Researcher: A phenylalanine on one of the target's strands lies amid the site this minibinder covers. The target is a carboxypeptidase-like regulatory domain-containing protein from Sedimentibacter, possibly just one domain of it.

Target sequence: MYNWNFPYLKYNYVNTCNALPETDSIIQPGFLDVIVFNEHMVPMENAVVTILILDRFTGEAPIQFGLTDAEGKSPHFSVPTTYVISNLTGQNINFTTYNVRVEYVGYYSAQTNNVRFYPGITTILTYPMNPIPIKIPGVNLEQIVNLPKPKFD

Starting binder: MFYYYIYLRKNGDGDDDLYTYIIEYYNEDDGEERKLATYEGEVKLTPSQIEALKELAEANSRRTLVLLN

Computed backbone of the complex, before any changes:
């Protein structure tokens, strides 16, 4: 049972790419599966799952979406991931971050920021959704989890 | 502030429920719209899921759904 209705990260390794990187920068897919259920632990069908980028020029922009099925499962998303082997700075970046948002009418939106995606790995996110109990104007309708930002400086 | 349009077109005449989407991302400032980015992809959507998208768009002024023929 999930307390406080925040999404929890669960990572599973799924090797779907057999090619090894040949250059300093390689674009390879990472994968996302989302599972959504309500406050009674019942799967939520037709929840809208959106994958977003956060870019300094465009801001937070949706790039992909899909809806959950009768088992509360999203489509198997594929997102580009880039890793870079830095020179002697000692920093290798082998993941790409995206934000993930789940929406369902009558429920608080749930969003996880700075989700790390790795080449060839399926990330699994689970969202216990909370219904909006009262229609009060001006109430914040989002529940946001901020994962730690990667440090590149 | 920021909002986006989702354009959906059903691929072919099959029964696989496959759609092509185009997401246009905008910023509006002082009544002036600026298109910041465009994203494309494919998604499977059942008729029930299309209705759920419509319902969510009606409840969220930052999202506009446009069904293309």
């Amino acid at each position: 049972m999930y307390n406080w209705n925040f999404p929890y990260l669960k990572y599973n390794y799924v090797n779907t790419c057999n090619a090894l990187p040949e250059t300093d920068s390689i674009i390879q897919p990472g994968f996302l599966d989302v599972i959504v259920f309500n406050e009674h632990m019942v799967p939520m069908e037709n929840a809208v799952v959106t994958i977003l980028i956060l870019d300094r020029f465009t801001g937070e922009a949706p790039i992909q979406f899909g809806l959950t099925d009768a088992e509360g499962k999203s489509p198997h998303f594929s997102v580009p991931t880039t890793y870079v082997i830095s020179n002697l700075t000692g920093q290798n970046i082998n993941f790409t971050t995206y934000n993930v948002r789940v929406e369902y009418v009558g429920y608080y939106s749930a969003q996880t920021n700075n989700v790390r995606f790795y080449p060839g790995i399926t990330t699994i996110l689970t969202y216990p959704m909370n219904p909006i109990p009262i229609k009060i104007p001006g109430v914040n309708l989002e529940q946001i989890v901020n994962l730690p930002k990667p440090k590149f400086d | 502030m920021f909002y986006y349009y989702i354009y959906l077109r059903k691929n072919g005449d099959g029964d696989d429920d496959l759609y092509t989407y185009i997401i246009e991302y905008y910023n509006e400032d002082d009544g002036e719209e600026r298109k910041l980015a465009t994203y494309e992809g494919e998604v499977k959507l059942t008729p029930s899921q299309i209705e759920a998208l419509k319902e969510l768009a009606e409840a969220n002024s930052r999202r506009t759904l446009v069904l293309l023929n």

How do they meet?

Modeller: Every structure and outcome here comes from computation, not from measured binding. That phenylalanine, target F65, is surrounded by binder I6, Y21, V43, L45 and L53. The binder's strands lie along the target from T58 to F65, while its helix covers target N46, V48, L67, E103 and V105. Each candidate is made from the best design so far, the parent, and compared with it.

Researcher: What does I23->V/V43->M/L56->F do?

Modeller: It scores below the parent. Binder V23 meets target F65 instead of P62 and I63, binder M43 stays on F65, and the helix's F56 loses target V105. Hydrogen bonds from binder Y21 and Q49 to the target backbone also disappear. The altered sizes may disturb the fit, though no change is isolated.

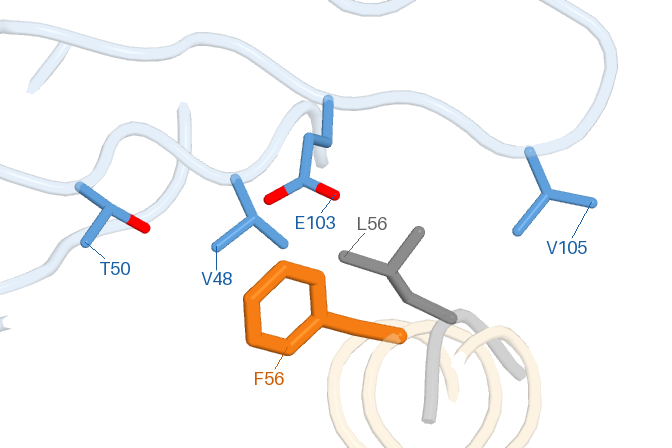
L56->F beside target V48, T50, E103 and V105, with the old side chain gray, the new one orange and the target's residues blue. Dashes in these pictures mark polar contacts in a single prediction; the discussion ignores those that don't recur across predictions.

Researcher: And F2->Y/A37->W/L45->T?

Modeller: This comes out behind in the prediction. On the binder's strands, Y2 adds target F57 and W37 reaches target Y8, but the loop's T45 lets go of target F65. The helix also loses hydrogen bonds to target N46 and T68. The new aromatic contacts apparently cannot compensate.

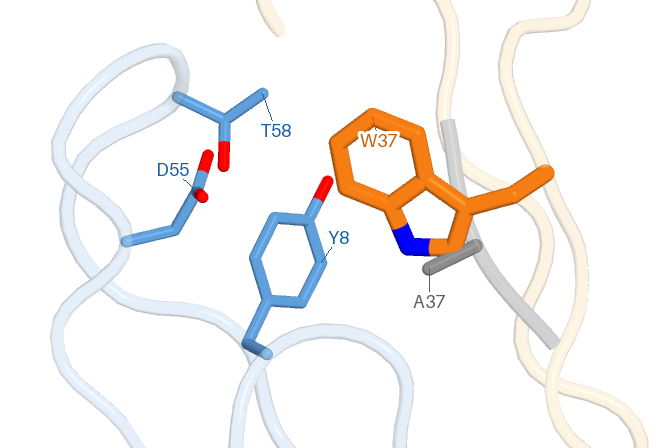
A37->W with target Y8, D55 and T58.

Researcher: What about A37->G/S48->D/R62->Y?

Modeller: It scores about level, so the parent stays. Binder position 37 has no steady contact either way, and the loop's Y62 only grazes the target, as the arginine does. Binder D48 gives up the serine's hydrogen bond to target N46, suggesting that bond is dispensable here.

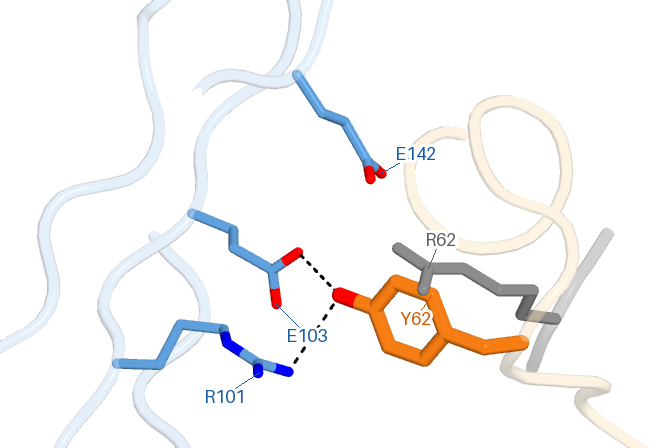
R62->Y near target R101, E103 and E142.

Researcher: How does Y25->I/D29->E/E55->A fare?

Modeller: The prediction is roughly a tie, and nothing is carried forward. On the binder's second strand, I25 keeps target A61 and P62 but has no hydroxyl to bond with the backbone of target T58 and E60. Binder A55 largely withdraws from target V105, and position 29 stays out of the interface. Either these losses matter little or the changes offset each other.

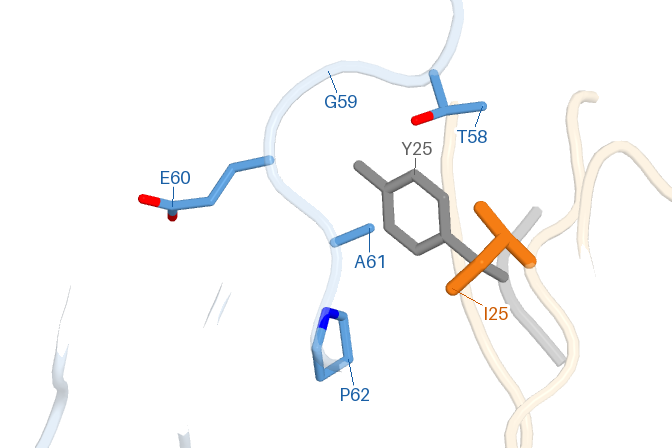
Y25->I alongside the target stretch from T58 to P62.

Researcher: What happens with F2->R/Y25->I/N60->R?

Modeller: It comes out far ahead in the prediction and becomes the parent. On the binder's first strand, R2 replaces a ring's contact with target T58 by a hydrogen bond to its backbone. In a binder loop, R60 turns a hydrogen bond with target E103 into a salt bridge and touches target N140. Binder I25 again rests on target A61 and P62. Since that change also appears in a tied candidate, the arginines are plausible contributors, but neither is tested alone.

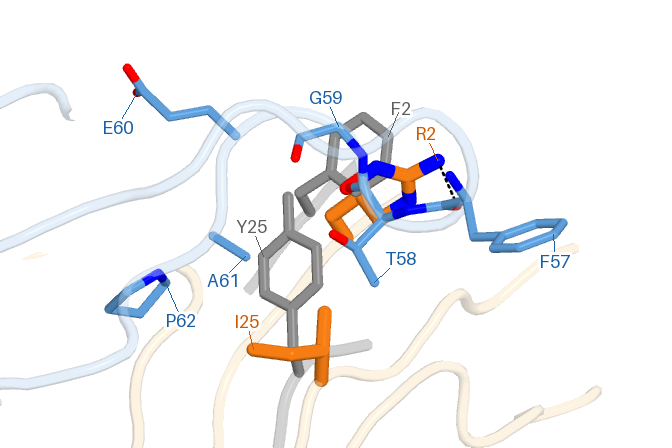
Y25->I and F2->R with the target stretch from F57 to P62.

Researcher: And R62->D by itself?

Modeller: That scores above the parent and is kept. This binder loop position has no steady target contact before or after, so the contacts do not explain the gain.

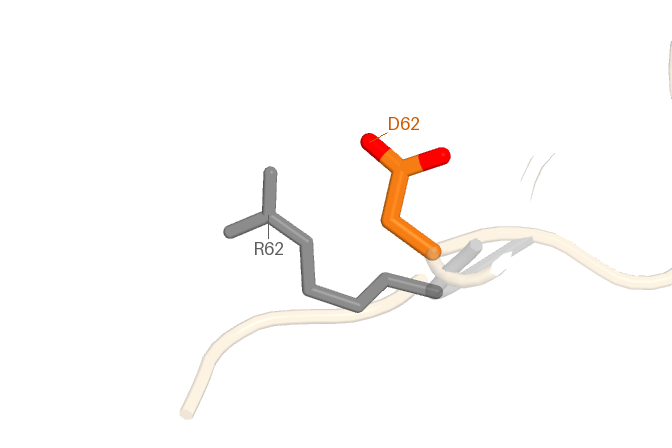
R62->D, with no target residue near enough to draw.

Researcher: What does Y21->P do?

Modeller: The candidate falls far behind in the prediction. Binder Y21 bonds to the backbone of target I63 and lies against target Q64 and F65, whereas proline keeps only F65. The binder shifts, its V43 moving from target F65 to P75 and F77. Proline lacks both the aromatic ring and a backbone NH, so it may also disrupt the binder's second strand.

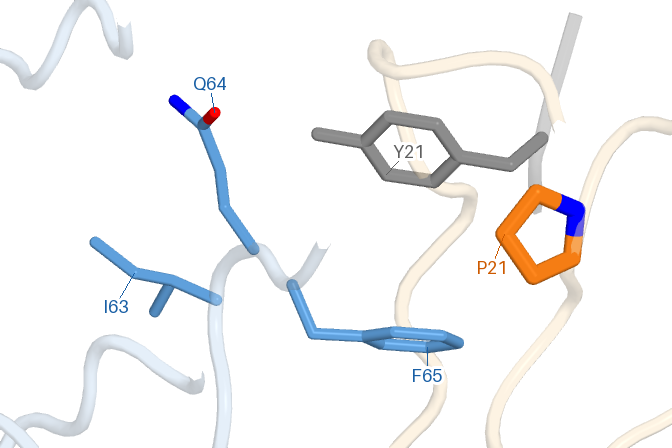
Y21->P against target I63, Q64 and F65.

Researcher: How about S48->R/L53->Y/L56->I, all on the helix?

Modeller: They score far below the parent. Binder R48 loses the hydrogen bond to target N46, and Y53 keeps target V48 and F65 but loses L67. Binder I56 retains the leucine's partners and adds target Y104. A bulky, polar-tipped tyrosine may fit the nonpolar patch poorly, although the effects cannot be separated.

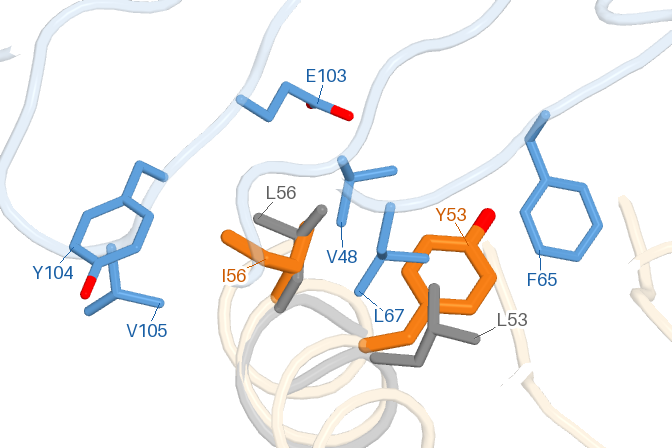
L56->I and L53->Y among target V48, F65, L67, E103, Y104 and V105.

Researcher: And R2->Q/E55->V/L56->S?

Modeller: This one comes out behind. Binder Q2 still bonds to the backbone of target T58, with less packing, and V55 still meets target V105. Binder S56, however, loses the leucine's close fit against target V48, E103 and V105, making it the likeliest cause.

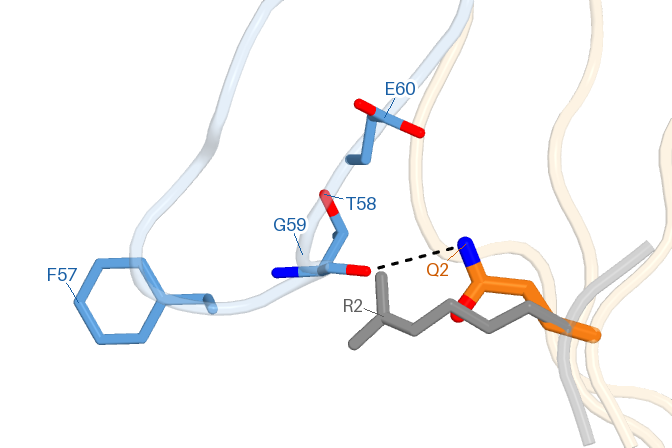
R2->Q beside target F57, T58, G59 and E60.

Researcher: What follows from I23->Q?

Modeller: It scores far below the parent. On the binder's second strand, I23 lies against target P62 and I63. Glutamine keeps only P62, the pose moves, and binder Y21 loses target Q64. A polar amide seems ill suited to this nonpolar surface, and isoleucine's preference for strands may count too.

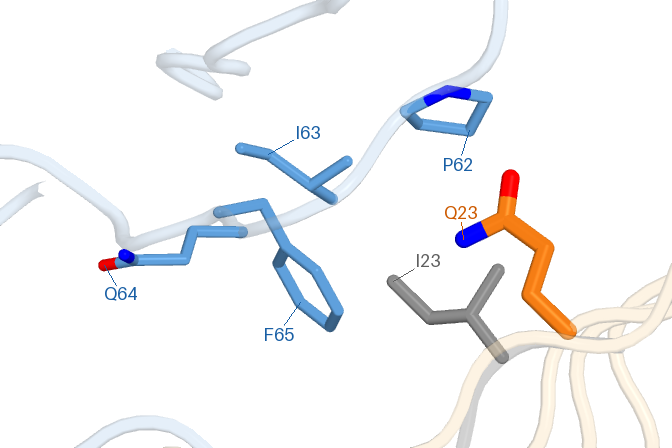
I23->Q facing target P62, I63, Q64 and F65.

Researcher: Where does Y21->F/L53->F/L56->K land?

Modeller: Far behind in the prediction. The binder cannot be placed reliably, so its new contacts are unknown. Chemically, it loses a hydroxyl where Y21 bonds to target I63, gains bulk where L53 meets target F65, and gains a charge where L56 covers target V48. Any of these could hurt.

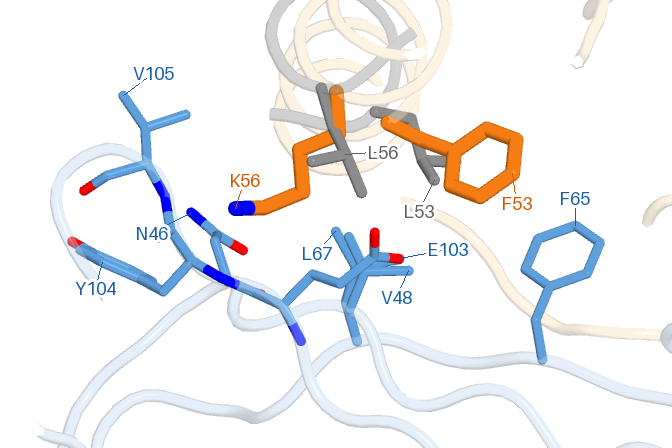
L56->K and L53->F with target residues including V48, F65, L67 and E103.

Researcher: And Y21->I/Y39->L/L45->M?

Modeller: It also scores far below the parent, with no dependable pose. In the parent, binder Y21 and Y39 both engage target I63 from neighbouring strands, while binder L45 touches target F65. Removing both rings may leave too little to hold that target strand.

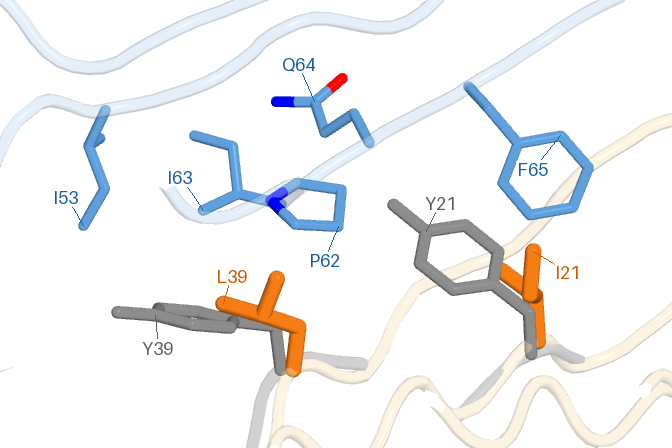
Y39->L and Y21->I, laid onto the parent's pose, with target I53, P62, I63, Q64 and F65.

Researcher: What does L56->S do alone?

Modeller: It comes out behind the parent. The small, polar serine only skims target V48, E103 and V105, which leucine covers, so lost nonpolar packing is the probable reason. This change could by itself account for the earlier setback that includes it.

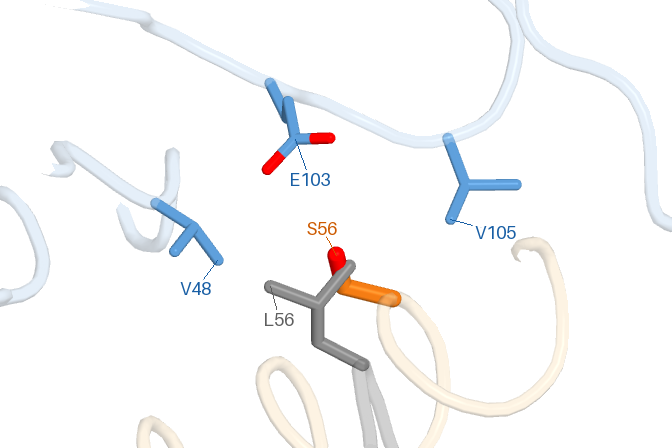
L56->S opposite target V48, E103 and V105.

Researcher: How does I25->L/V43->Q/L53->I compare?

Modeller: The prediction puts it far behind, and its placement is uncertain. In the parent, binder I25 meets target A61, while binder V43 and L53 both touch target F65. A polar glutamine beside that ring, or a beta-branched isoleucine in the helix, could spoil the packing, but neither is isolated.

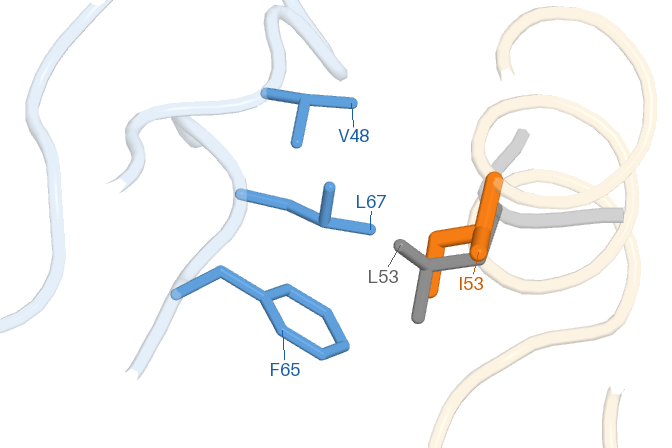
L53->I with target V48, F65 and L67.

Researcher: What about Y3->F/G12->P/Q49->M?

Modeller: This candidate scores above the parent and replaces it. On the helix, M49 keeps target L67 but gives up the hydrogen bond to the backbone of target T68, and binder Y21 loses target Q64. Binder positions 3 and 12 have no steady target contact before or after. Methionine may suit a leucine neighbour, and proline may stiffen its loop, but the contacts do not settle which change helps.

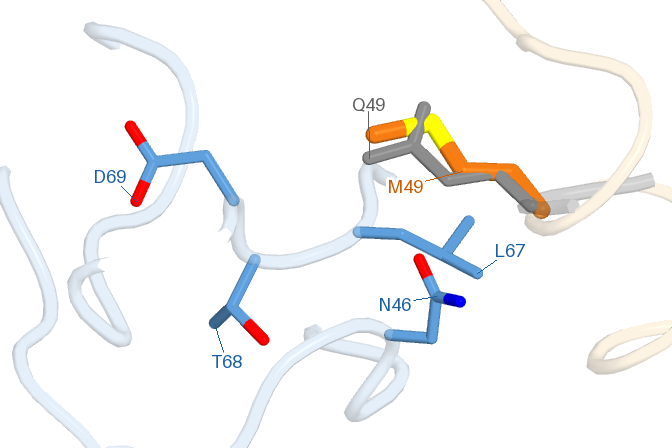
Q49->M near target N46, L67, T68 and D69.

Researcher: And R2->Q/Y39->E/A52->M?

Modeller: It scores far below the parent and yields no trustworthy pose. The parent's Y39, on the third strand, lies against target I53 and I63, where a charged glutamate would probably be unwelcome. Binder M52 might also crowd target N46, and Q2 may cover less of target T58.

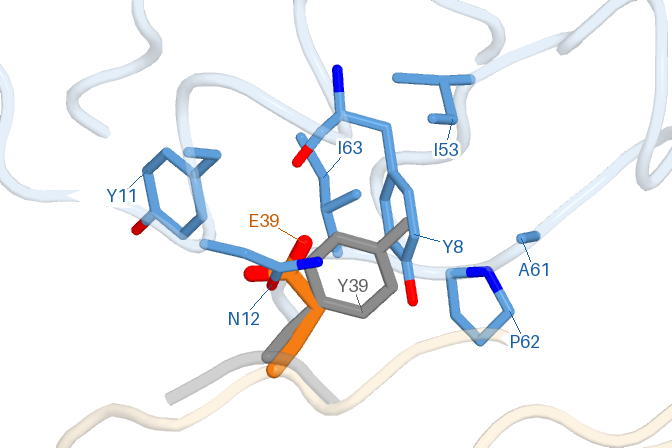
Y39->E with target residues including I53, A61, P62 and I63.

Researcher: What is the effect of Y4->Q?

Modeller: It comes out behind in the prediction. On the binder's first strand, Y4 rests against target P62, which glutamine scarcely reaches. Aromatic rings often stack favorably on proline, which may be what is lost.

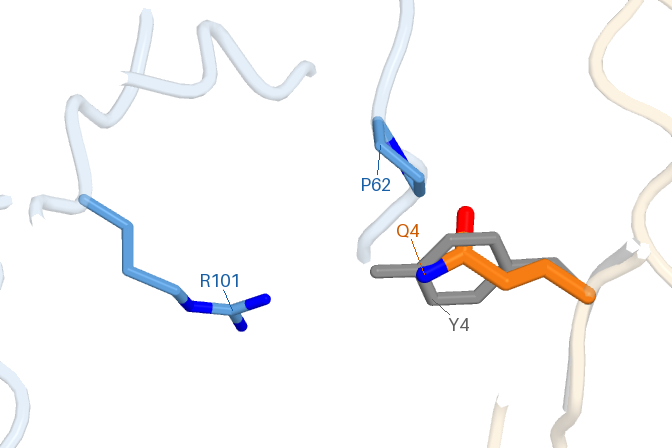
Y4->Q beside target P62 and R101.

Researcher: And L53->F/L56->Q/R63->H?

Modeller: That scores far below the parent, with no reliable placement. It replaces both binder leucines over target V48, one with a larger side chain and one with a polar one. Histidine, shorter and mostly neutral, is also unlikely to keep binder R63's salt bridge with target E103. Each change could contribute.

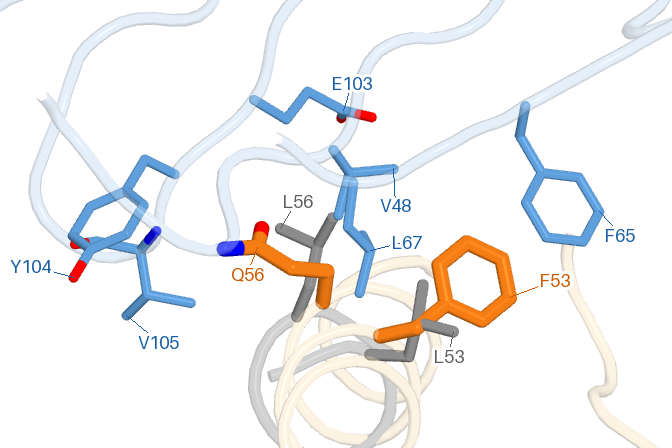
L56->Q and L53->F with target V48, F65, L67, E103, Y104 and V105.

Researcher: Which design is best overall?

Modeller: The one carrying F2->R/Y3->F/G12->P/Y25->I/Q49->M/N60->R/R62->D. It scores far above the start, and its interface is predicted with confidence.

Final binder: MRFYYIYLRKNPDGDDDLYTYIIEIYNEDDGEERKLATYEGEVKLTPSMIEALKELAEARSDRTLVLLN

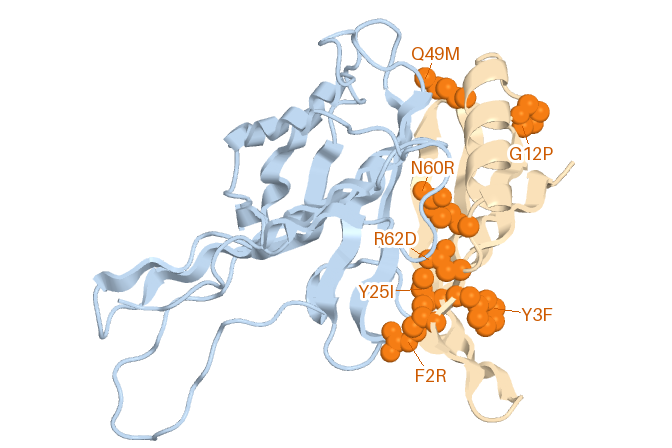
The whole final complex, with the target pale blue, the binder pale orange and side chains that differ from the start as orange spheres.

Researcher: So what does this target want from a binder?

Modeller: The predictions favor a largely nonpolar centre. From the binder's strands, that means an aromatic Y4 on target P62, a branched I23 on target P62 and I63, and Y21 touching target F65 while bonding to the backbone of I63. From the helix, it means L56 over target V48, E103 and V105. Single changes support each of these. Binder Y39 on target I53 and I63, and binder V43 and L53 around target F65, also look worth keeping, though that evidence comes from combined changes.

Around this centre, the favored binder has R2 bonding to the backbone of target T58, M49 on target L67, and R60 and R63 forming salt bridges with target E103, none tested alone. Aspartate is favored over arginine at binder position 62 despite making no steady contact.

The predictions disfavor proline at binder position 21, glutamine at 4 or 23, and serine at 56. Every candidate replacing binder L53 or L56 comes out behind, even with another nonpolar side chain, so shape probably matters as well as hydrophobicity.